# A helical minibinder against a replication initiation protein

The starting design is an 82-residue minibinder built around three helices. Its target is a replication initiation protein from Bacillales, possibly just one domain of it.

Target sequence: MEPGRTAAAQKHRVLSDGGGGFTPIPHAIYREIMPELVAKYDGATARDALTIYMYLQAHAHGKETNDFYMWAYPTVEQIRRDTGIHGDRIRPLVSIMESEGLVMTEKVAWMGNVKKLYLPLFYPKRYDSYLRDGTDS

Starting binder: SNDEQLHYKMHKLYSLALRAEDNDPERVKRVVEKSLRKILAKYDREKIKRIMKKYIELSKRQKNEEAKEVLEDLYKKYLENQ

Folding the sequences together gives this model.
């Protein structure tokens, strides 16, 4: 079997099975947004911002009975440990992601502490093609 | 798994509605409306209603006034009965 056919079969199993979960990523994130982040900031910033984005997408909770459904709430230490990004860079990177419309954050009181919540988004400010569909026909 | 797909689609819809804060809200509302109609054609209406209420409350808490108005208008048009 040609390698491309093998890869397609694996993709189909992931999409069809659903077991163990997956995180869909719009093609625009890597085809359009990453090059724009590289140009606006730099390659390290773009790579690390999108690494955190994917991490948050993988930790978003999708059940309506969860008080924080569709939100992720890793600590900065968990992000550092699991992604390898220096802890002092995580808050600035999240700030960049917010300014670009990749994530929304919220602070909530929880068990006597303040917990930071992250809502990964799908329509960044810099990618407007999603609006053309609704204006023409 | 059907519930997970619905939550994912509604999360995308909410993410789109948030663009009303930095784009023409009527233009954004038309795109969100088209998305909502596709979701309504495939998924249970009462589940969609509950999820939409949660996003309206979230918009209110986050003070995303334009997104809140988009969602409230569409909730009234498509989800509110009686």
């Amino acid at each position: 079997m040609e390698p491309g056919r093998t890869a397609a079969a694996q993709k189909h199993r992931v999409l069809s099975d659903g077991g163990g979960g997956f995180t869909p990523i719009p093609h625009a994130i890597y085809r359009e947004i990453m090059p724009e982040l590289v140009a606006k900031y730099d390659g390290a910033t773009a790579r690390d911002a999108l690494t955190i984005y994917m991490y948050l997408q993988a930790h978003a909770h999708g059940k309506e009975t969860n008080d924080f459904y569709m939100w992720a709430y890793p600590t900065v230490e968990q992000i550092r440990r699991d992604t390898g990004i220096h802890g002092d860079r995580i808050r600035p990177l999240v700030s960049i992601m917010e300014s670009e419309g990749l994530v929304m954050t919220e602070k909530v009181a929880w068990m006597g502490n303040v917990k930071k919540l992250y809502l990964p988004l799908f329509y960044p400010k810099r990618y407007d093609s999603y609006l053309r569909d609704g204006t023409d026909s | 798994s059907n519930d997970e797909q619905l939550h994912y689609k509604m999360h995308k819809l909410y993410s789109l509605a948030l663009r009303a804060e930095d784009n023409d809200p009527e233009r954004v509302k038309r795109v969100v409306e088209k998305s909502l109609r596709k979701i309504l054609a495939k998924y249970d209406r009462e589940k969609i209603k509950r999820i939409m209420k949660k996003y309206i409350e979230l918009s209110k808490r986050q003070k995303n006034e334009e997104a809140k108005e988009v969602l409230e208008d569409l909730y009234k048009k498509y989800l509110e009965n009686q």

Binder helix 1 lies along the target segment from L119 to K125, helix 2 rests on target L131, and helix 3 reaches target E64, W71, M104 and E106. Nothing here is measured in a lab: all structures and effects are computed. Each mutant is compared with the parent, the best design up to that point.

## Around target Y123 and L131

Q: Binder R19 hydrogen-bonds to the backbone of target Y123 and packs against Y123, K125 and Y130, while binder R61 forms a salt bridge with target E106. What does R19Q/R61K do?

A: Predicted binding is weaker, so the parent stays. The mutant has no reliable pose. Both replacements are shorter than arginine and may fall short of their partners, but their effects cannot be separated.

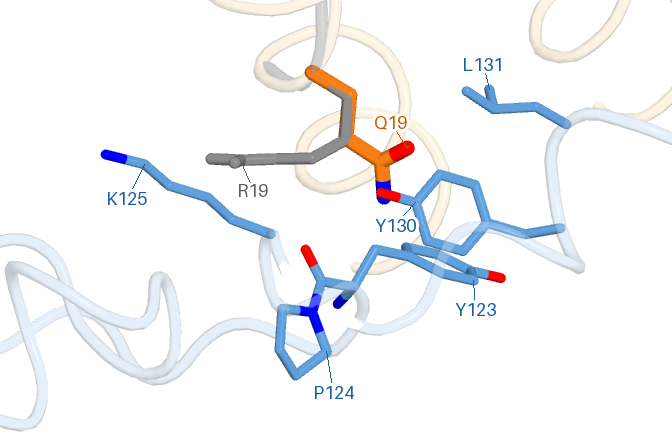
R19Q laid onto the parent's pose near target Y123, K125 and Y130, with the old side chain gray, the new one orange and target residues blue. In every panel, a dashed line is a polar contact in that particular model; the discussion ignores those that don't recur across predictions.

Q: Binder H11 sits among target M70, L119 and F122 and hydrogen-bonds to the backbone of P120. How does H11Q/R19H fare?

A: It is expected to reduce affinity and is dropped. Its placement on the target is uncertain. Glutamine lacks the flat ring of H11 and histidine lacks the reach of R19, so either could be responsible.

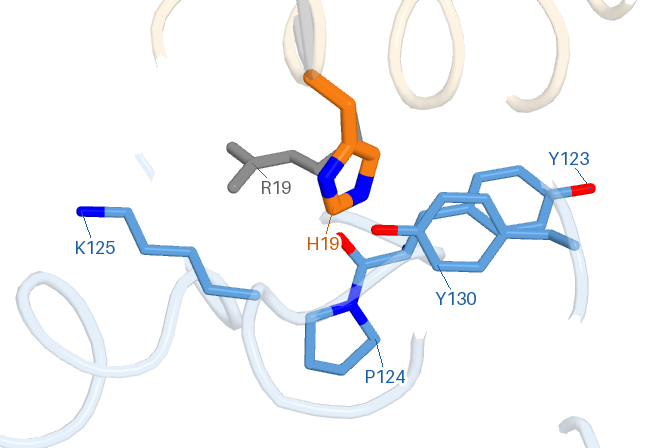
R19H laid onto the parent's pose beside target Y123, K125 and Y130.

Q: Binder S35, on helix 2, makes no steady contact with the target. What about S35R?

A: Predicted binding is much stronger, and this mutant becomes the parent. R35 hydrogen-bonds to target Y123, probably spanning a gap too wide for serine. The wider interface shifts too: binder H7, I51 and K54 gain contacts with target G62, Y69 and E64, respectively, while binder Y14, S15 and D22 lose some.

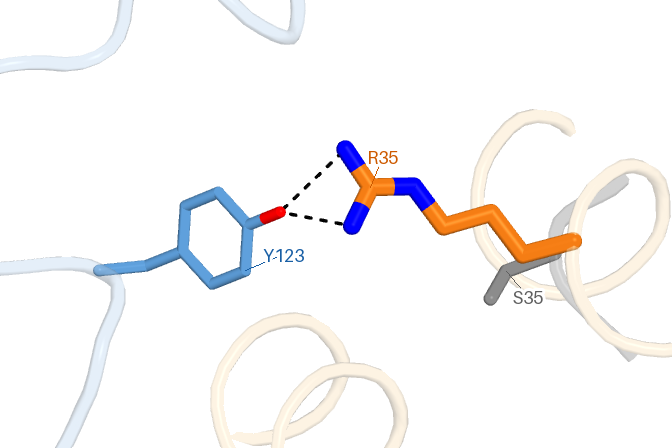
S35R and target Y123.

Q: Binder R27, also on helix 2, packs against target L131 and hydrogen-bonds to its backbone. What happens with R27L?

A: The mutation is predicted to be very harmful and is discarded. No convincing complex emerges. Leucine might seem a natural neighbor for another leucine, but its side chain offers neither a hydrogen bond nor a charge, and this position may need them.

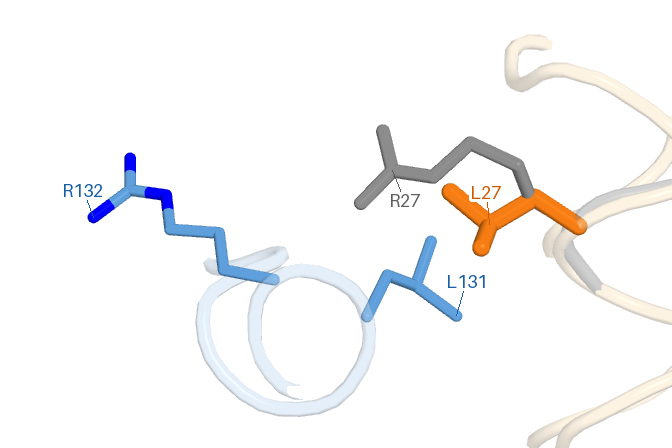
R27L laid onto the parent's pose near target L131 and R132.

Q: Binder K12 touches target F122, and binder L16 lies against target Y123 and Y130. What comes of K12M/L16W?

A: The pair is predicted to be harmless but no improvement, so the parent stands. M12 adds contact with target Y123, and W16 hydrogen-bonds to Y123 and reaches L131. Binder R19 meanwhile loses target Y130, so the gains may be offset.

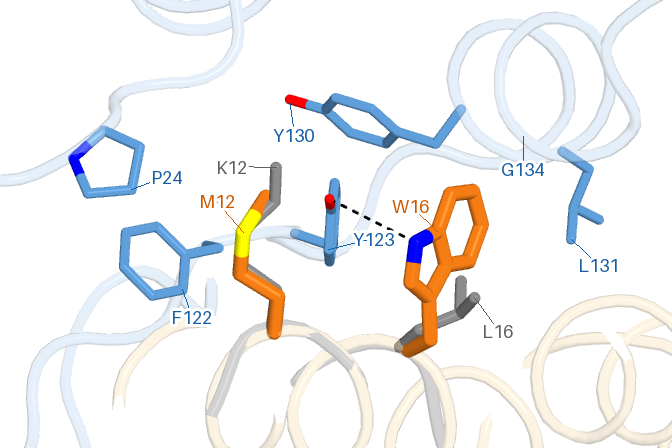
L16W and K12M near target F122, Y123, Y130 and L131.

Q: Binder R19 still lies against target Y123, K125 and Y130, and the binder's terminal Q82 has no steady partner. How does R19F/Q82N compare?

A: Predicted binding is far weaker, and the mutant is set aside with its pose unresolved. R19F is the likelier cause, since a rigid ring cannot copy arginine's side-chain hydrogen bonding, though it is not tested alone.

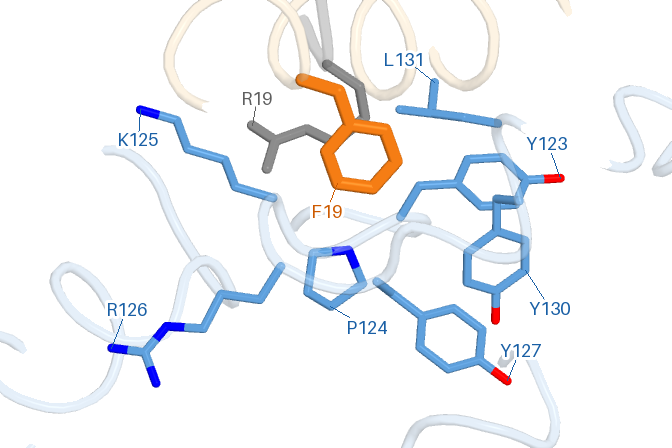
R19F among target Y123, K125 and Y130.

Q: Binder S15 nestles against target L121 and F122 and hydrogen-bonds to the F122 backbone. What if it changes together with R19, in S15D/R19L?

A: A large drop in affinity is expected, so neither mutation is kept. The binder finds no dependable position. Aspartate would put a charge against hydrophobic residues, and leucine would remove the polar tip at position 19; either might be enough.

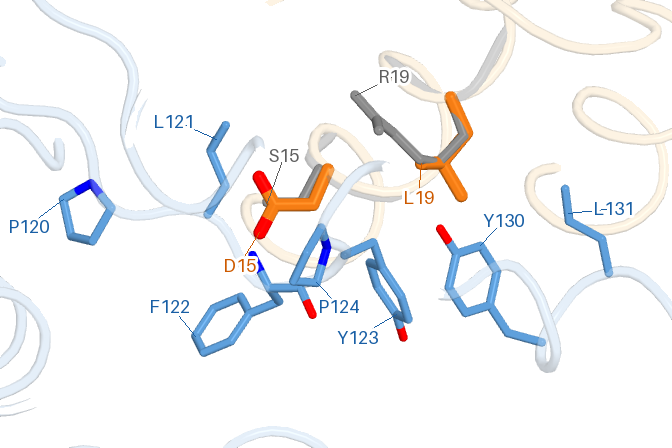
R19L and S15D laid onto the parent's pose along target L121, F122 and Y123.

## The target loop around E64 and Y69

Q: Binder H7 packs against target G62, E64 and Y69, with hydrogen bonds to the G62 backbone and to Y69. What does H7R do?

A: It is expected to reduce affinity sharply, and histidine stays. R7 keeps the bond to G62 and touches target M70, but loses E64 and the hydrogen bond to Y69. Binder Y55 also parts from Y69. The compact ring seems to fit this loop better than a long, flexible chain.

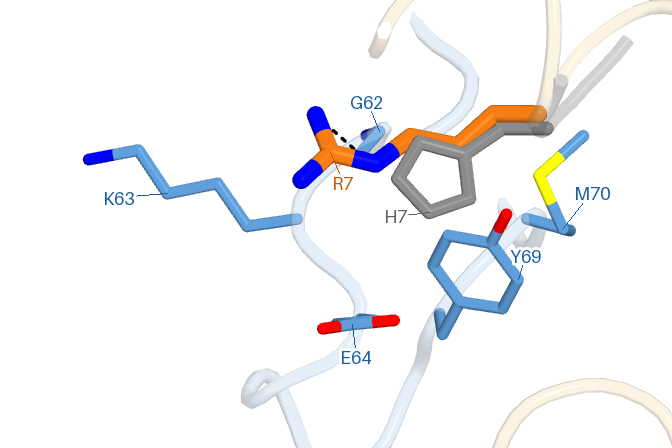
H7R near target G62, E64, Y69 and M70.

Q: Binder V28 only grazes target L131, and binder I51 rests on target Y69. How does V28L/I51W turn out?

A: Predicted binding is much weaker, leaving the parent in place. With no trustworthy pose, the cause is uncertain. Both side chains grow, and tryptophan in particular may crowd the loop.

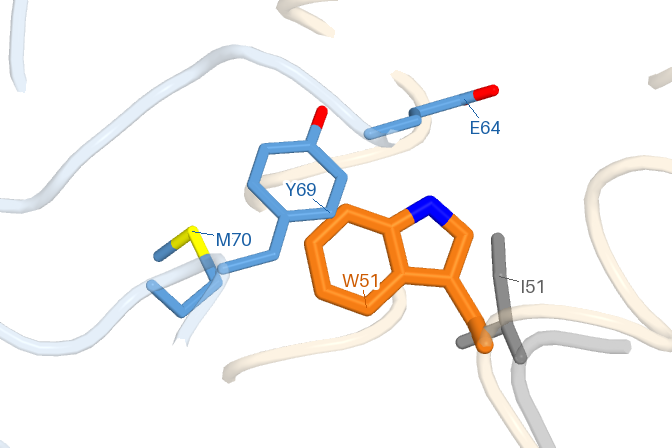
I51W beside target E64, Y69 and M70.

Q: Binder K54 hydrogen-bonds to the backbone of target E64 and packs against E64 and Y69. What is the effect of K54M?

A: This mutation is predicted to be strongly harmful and is not kept. M54 merely brushes target D67, and binder H7 loses its hydrogen bonds to G62 and Y69. New contacts from binder K12 and Y14 do not compensate. Lysine's charged amine probably helps hold this acidic loop in place.

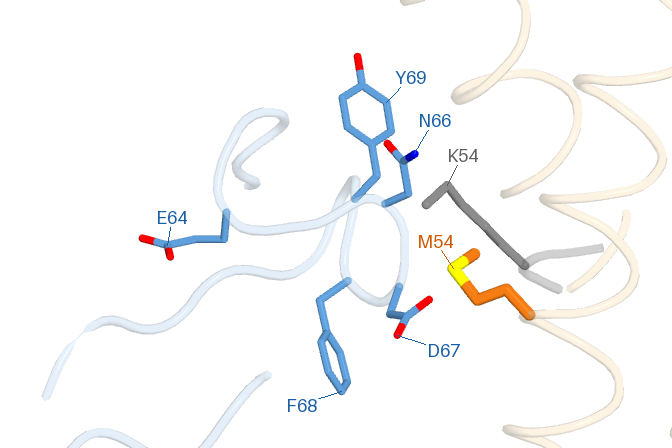
K54M beside target E64, D67 and Y69.

## From target F122 to R132

Q: Binder K12 leans on target F122, and binder R19 bonds to the backbone of target Y123. What follows from K12F/R19M?

A: Predicted binding is far weaker, and the parent is retained. The complex cannot be modelled with confidence. Methionine keeps much of arginine's length without its charge, suggesting that length alone is insufficient, although F12 could also be at fault.

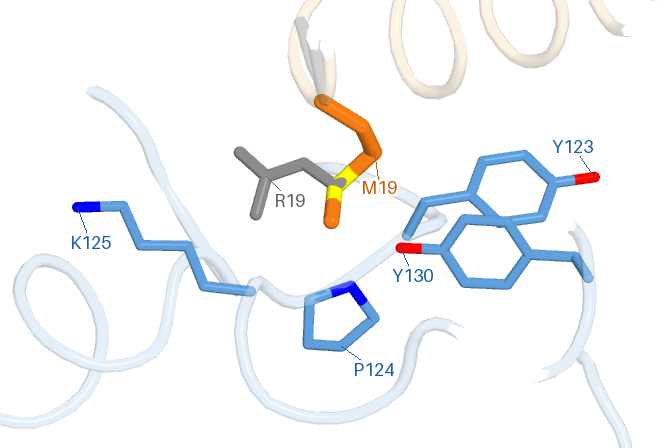
R19M laid onto the parent's pose near target Y123, K125 and Y130.

Q: Binder R27 holds target L131 through packing and a backbone hydrogen bond. How does R27H do?

A: It is expected to reduce affinity, so arginine remains. H27 preserves both interactions, and binder Q62 loses its packing against target E106. The local contacts do not explain the decline. Since leucine also fares poorly here, arginine's charge or reach may matter.

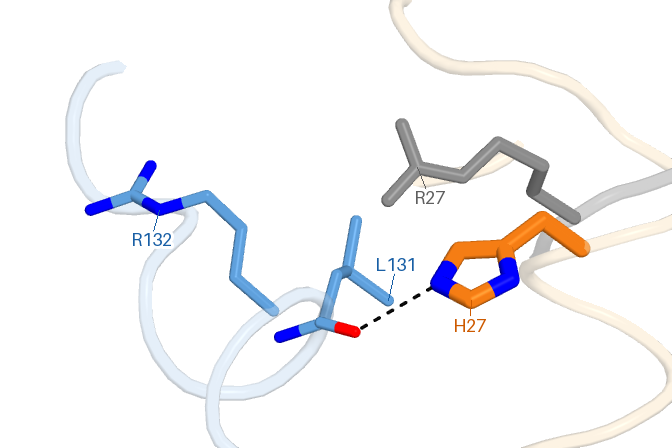
R27H near target L131 and R132.

## Across the central face

Q: Binder L58 packs against target W71, and binder K12 against target F122. What does K12M/L58Y bring?

A: Predicted binding is stronger, making this the new parent. Y58 keeps W71 and hydrogen-bonds to the backbone of target Y69, while M12 covers target P24 and F122. Binder Y8 gains a hydrogen bond to target T23, and binder K54 moves from the E64 backbone to that of N66. Tyrosine's hydroxyl is a plausible source of the gain, but neither mutation is tested alone.

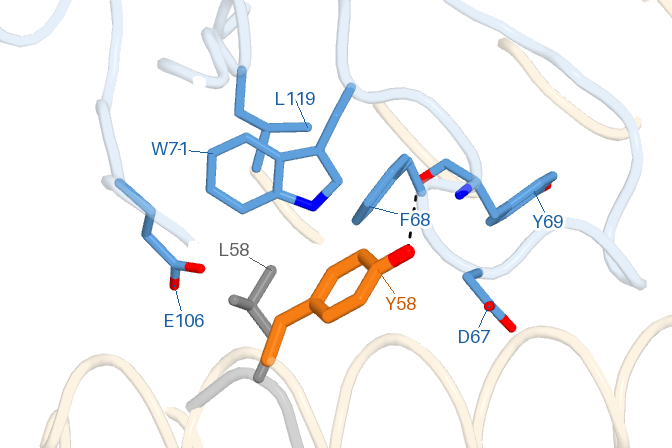
L58Y near target Y69 and W71.

Q: Binder S15 now touches target L121, F122 and Y123, still bonding to the F122 backbone. What about S15Y?

A: Affinity is expected to fall steeply, and serine stays. No credible pose is found. Helix 1 runs close to the target backbone here, and a bulky ring probably cannot fit.

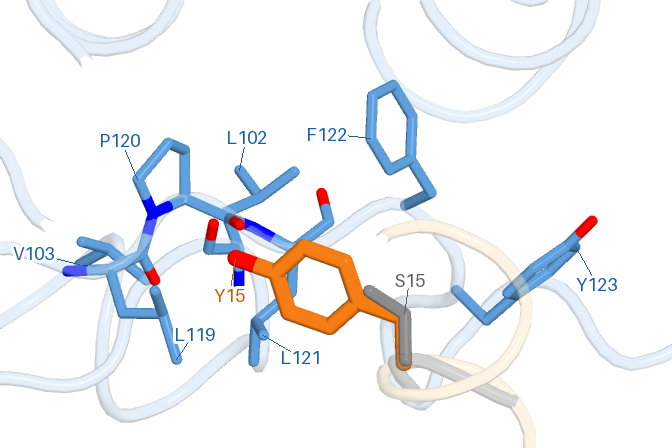
S15Y laid onto the parent's pose against target L121, F122 and Y123.

Q: Binder Y14 lies on target L119, while binder S1 has no lasting target contact. How does S1N/Y14F fare?

A: The pair is expected to enhance affinity and is carried forward. F14 packs against both M104 and L119 of the target, and N1 makes no steady contact. Binder V31 gains target L131, though binder R19 loses hydrogen bonds to target P124 and Y130. Removing the hydroxyl likely suits this hydrophobic patch, but a contribution from N1 cannot be excluded.

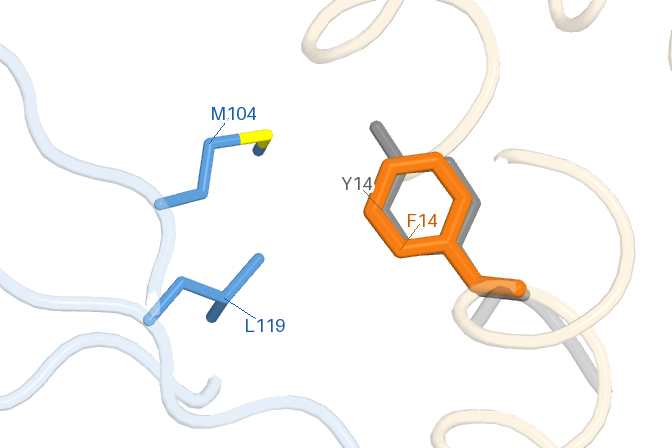
Y14F against target M104 and L119.

Q: Binder Y8 hydrogen-bonds to target T23 and packs against T23, P24, M70 and F122, while binder I51 rests on target Y69. What does Y8F/I51N do?

A: Predicted binding is much weaker, so the parent is unchanged. F8 retains only P24, N51 loses Y69, and binder K54 lets go of target N66. Unlike the hydroxyl at position 14, this one has a partner and may anchor its ring. The lost hydrophobic contact at position 51 could matter just as much.

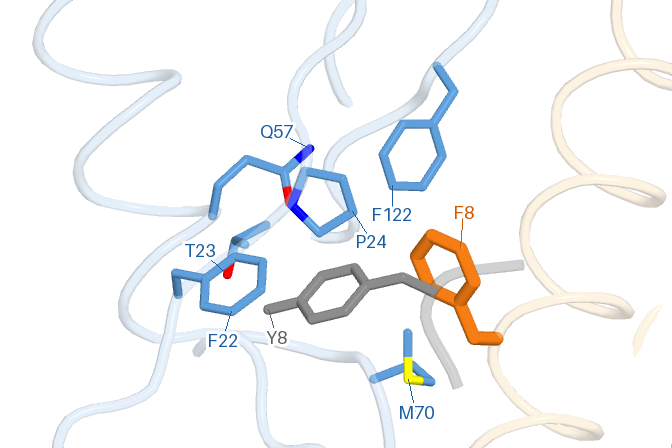
Y8F near target T23, P24, M70 and F122.

Q: Binder F14 covers target M104 and L119, and binder R19 packs against target Y123 and K125. What results from F14L/R19P?

A: The pair is predicted to be very harmful and is rejected. Its pose remains undetermined. Proline tends to break a helix, and leucine offers less surface than phenylalanine, so both may contribute.

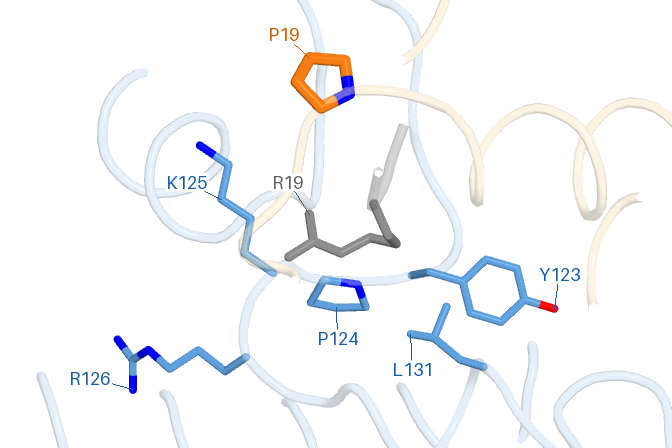
R19P laid onto the parent's pose near target Y123 and K125.

## What the target favors

The best design carries S1N/K12M/Y14F/S35R/L58Y. Its modelled interface is confident, and its predicted binding is far stronger than that of the starting design.

Final binder: NNDEQLHYKMHMLFSLALRAEDNDPERVKRVVEKRLRKILAKYDREKIKRIMKKYIEYSKRQKNEEAKEVLEDLYKKYLENQ

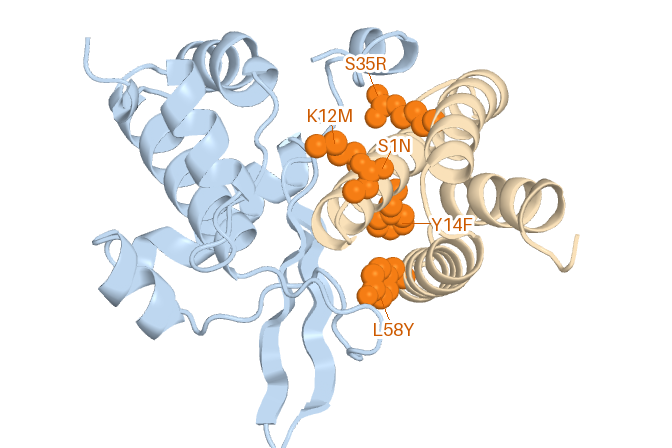
The final complex, with the target pale blue, the binder pale orange and side chains that differ from the start as orange spheres.

The predictions favor a closely fitted helix 1. Binder Y8, H11, M12, F14 and L18 cover the target's hydrophobic P24, M70, M104, L119, L121 and F122, with hydrogen bonds from Y8 to target T23 and from H11 to the P120 backbone. Binder position 15 appears to need a small side chain such as serine.

Around target Y123 and L131, the predictions favor long, positively charged side chains: binder R35 bonds to Y123, and binder R27 ends up in a salt bridge with target D128. Binder R19 is also best kept, since every mutant replacing it has weaker predicted binding, although each carries a second mutation.

The target loop from G62 to Y69 appears to want hydrogen bonds from binder H7, K54 and Y58, with a medium-sized hydrophobic residue such as I51 against Y69. Binder R50 and R61 supply salt bridges to target E64 and E106. The changes to avoid, on these predictions, are bulk at binder position 15, arginine at 7, and removal of the positive charge at 27 or 54.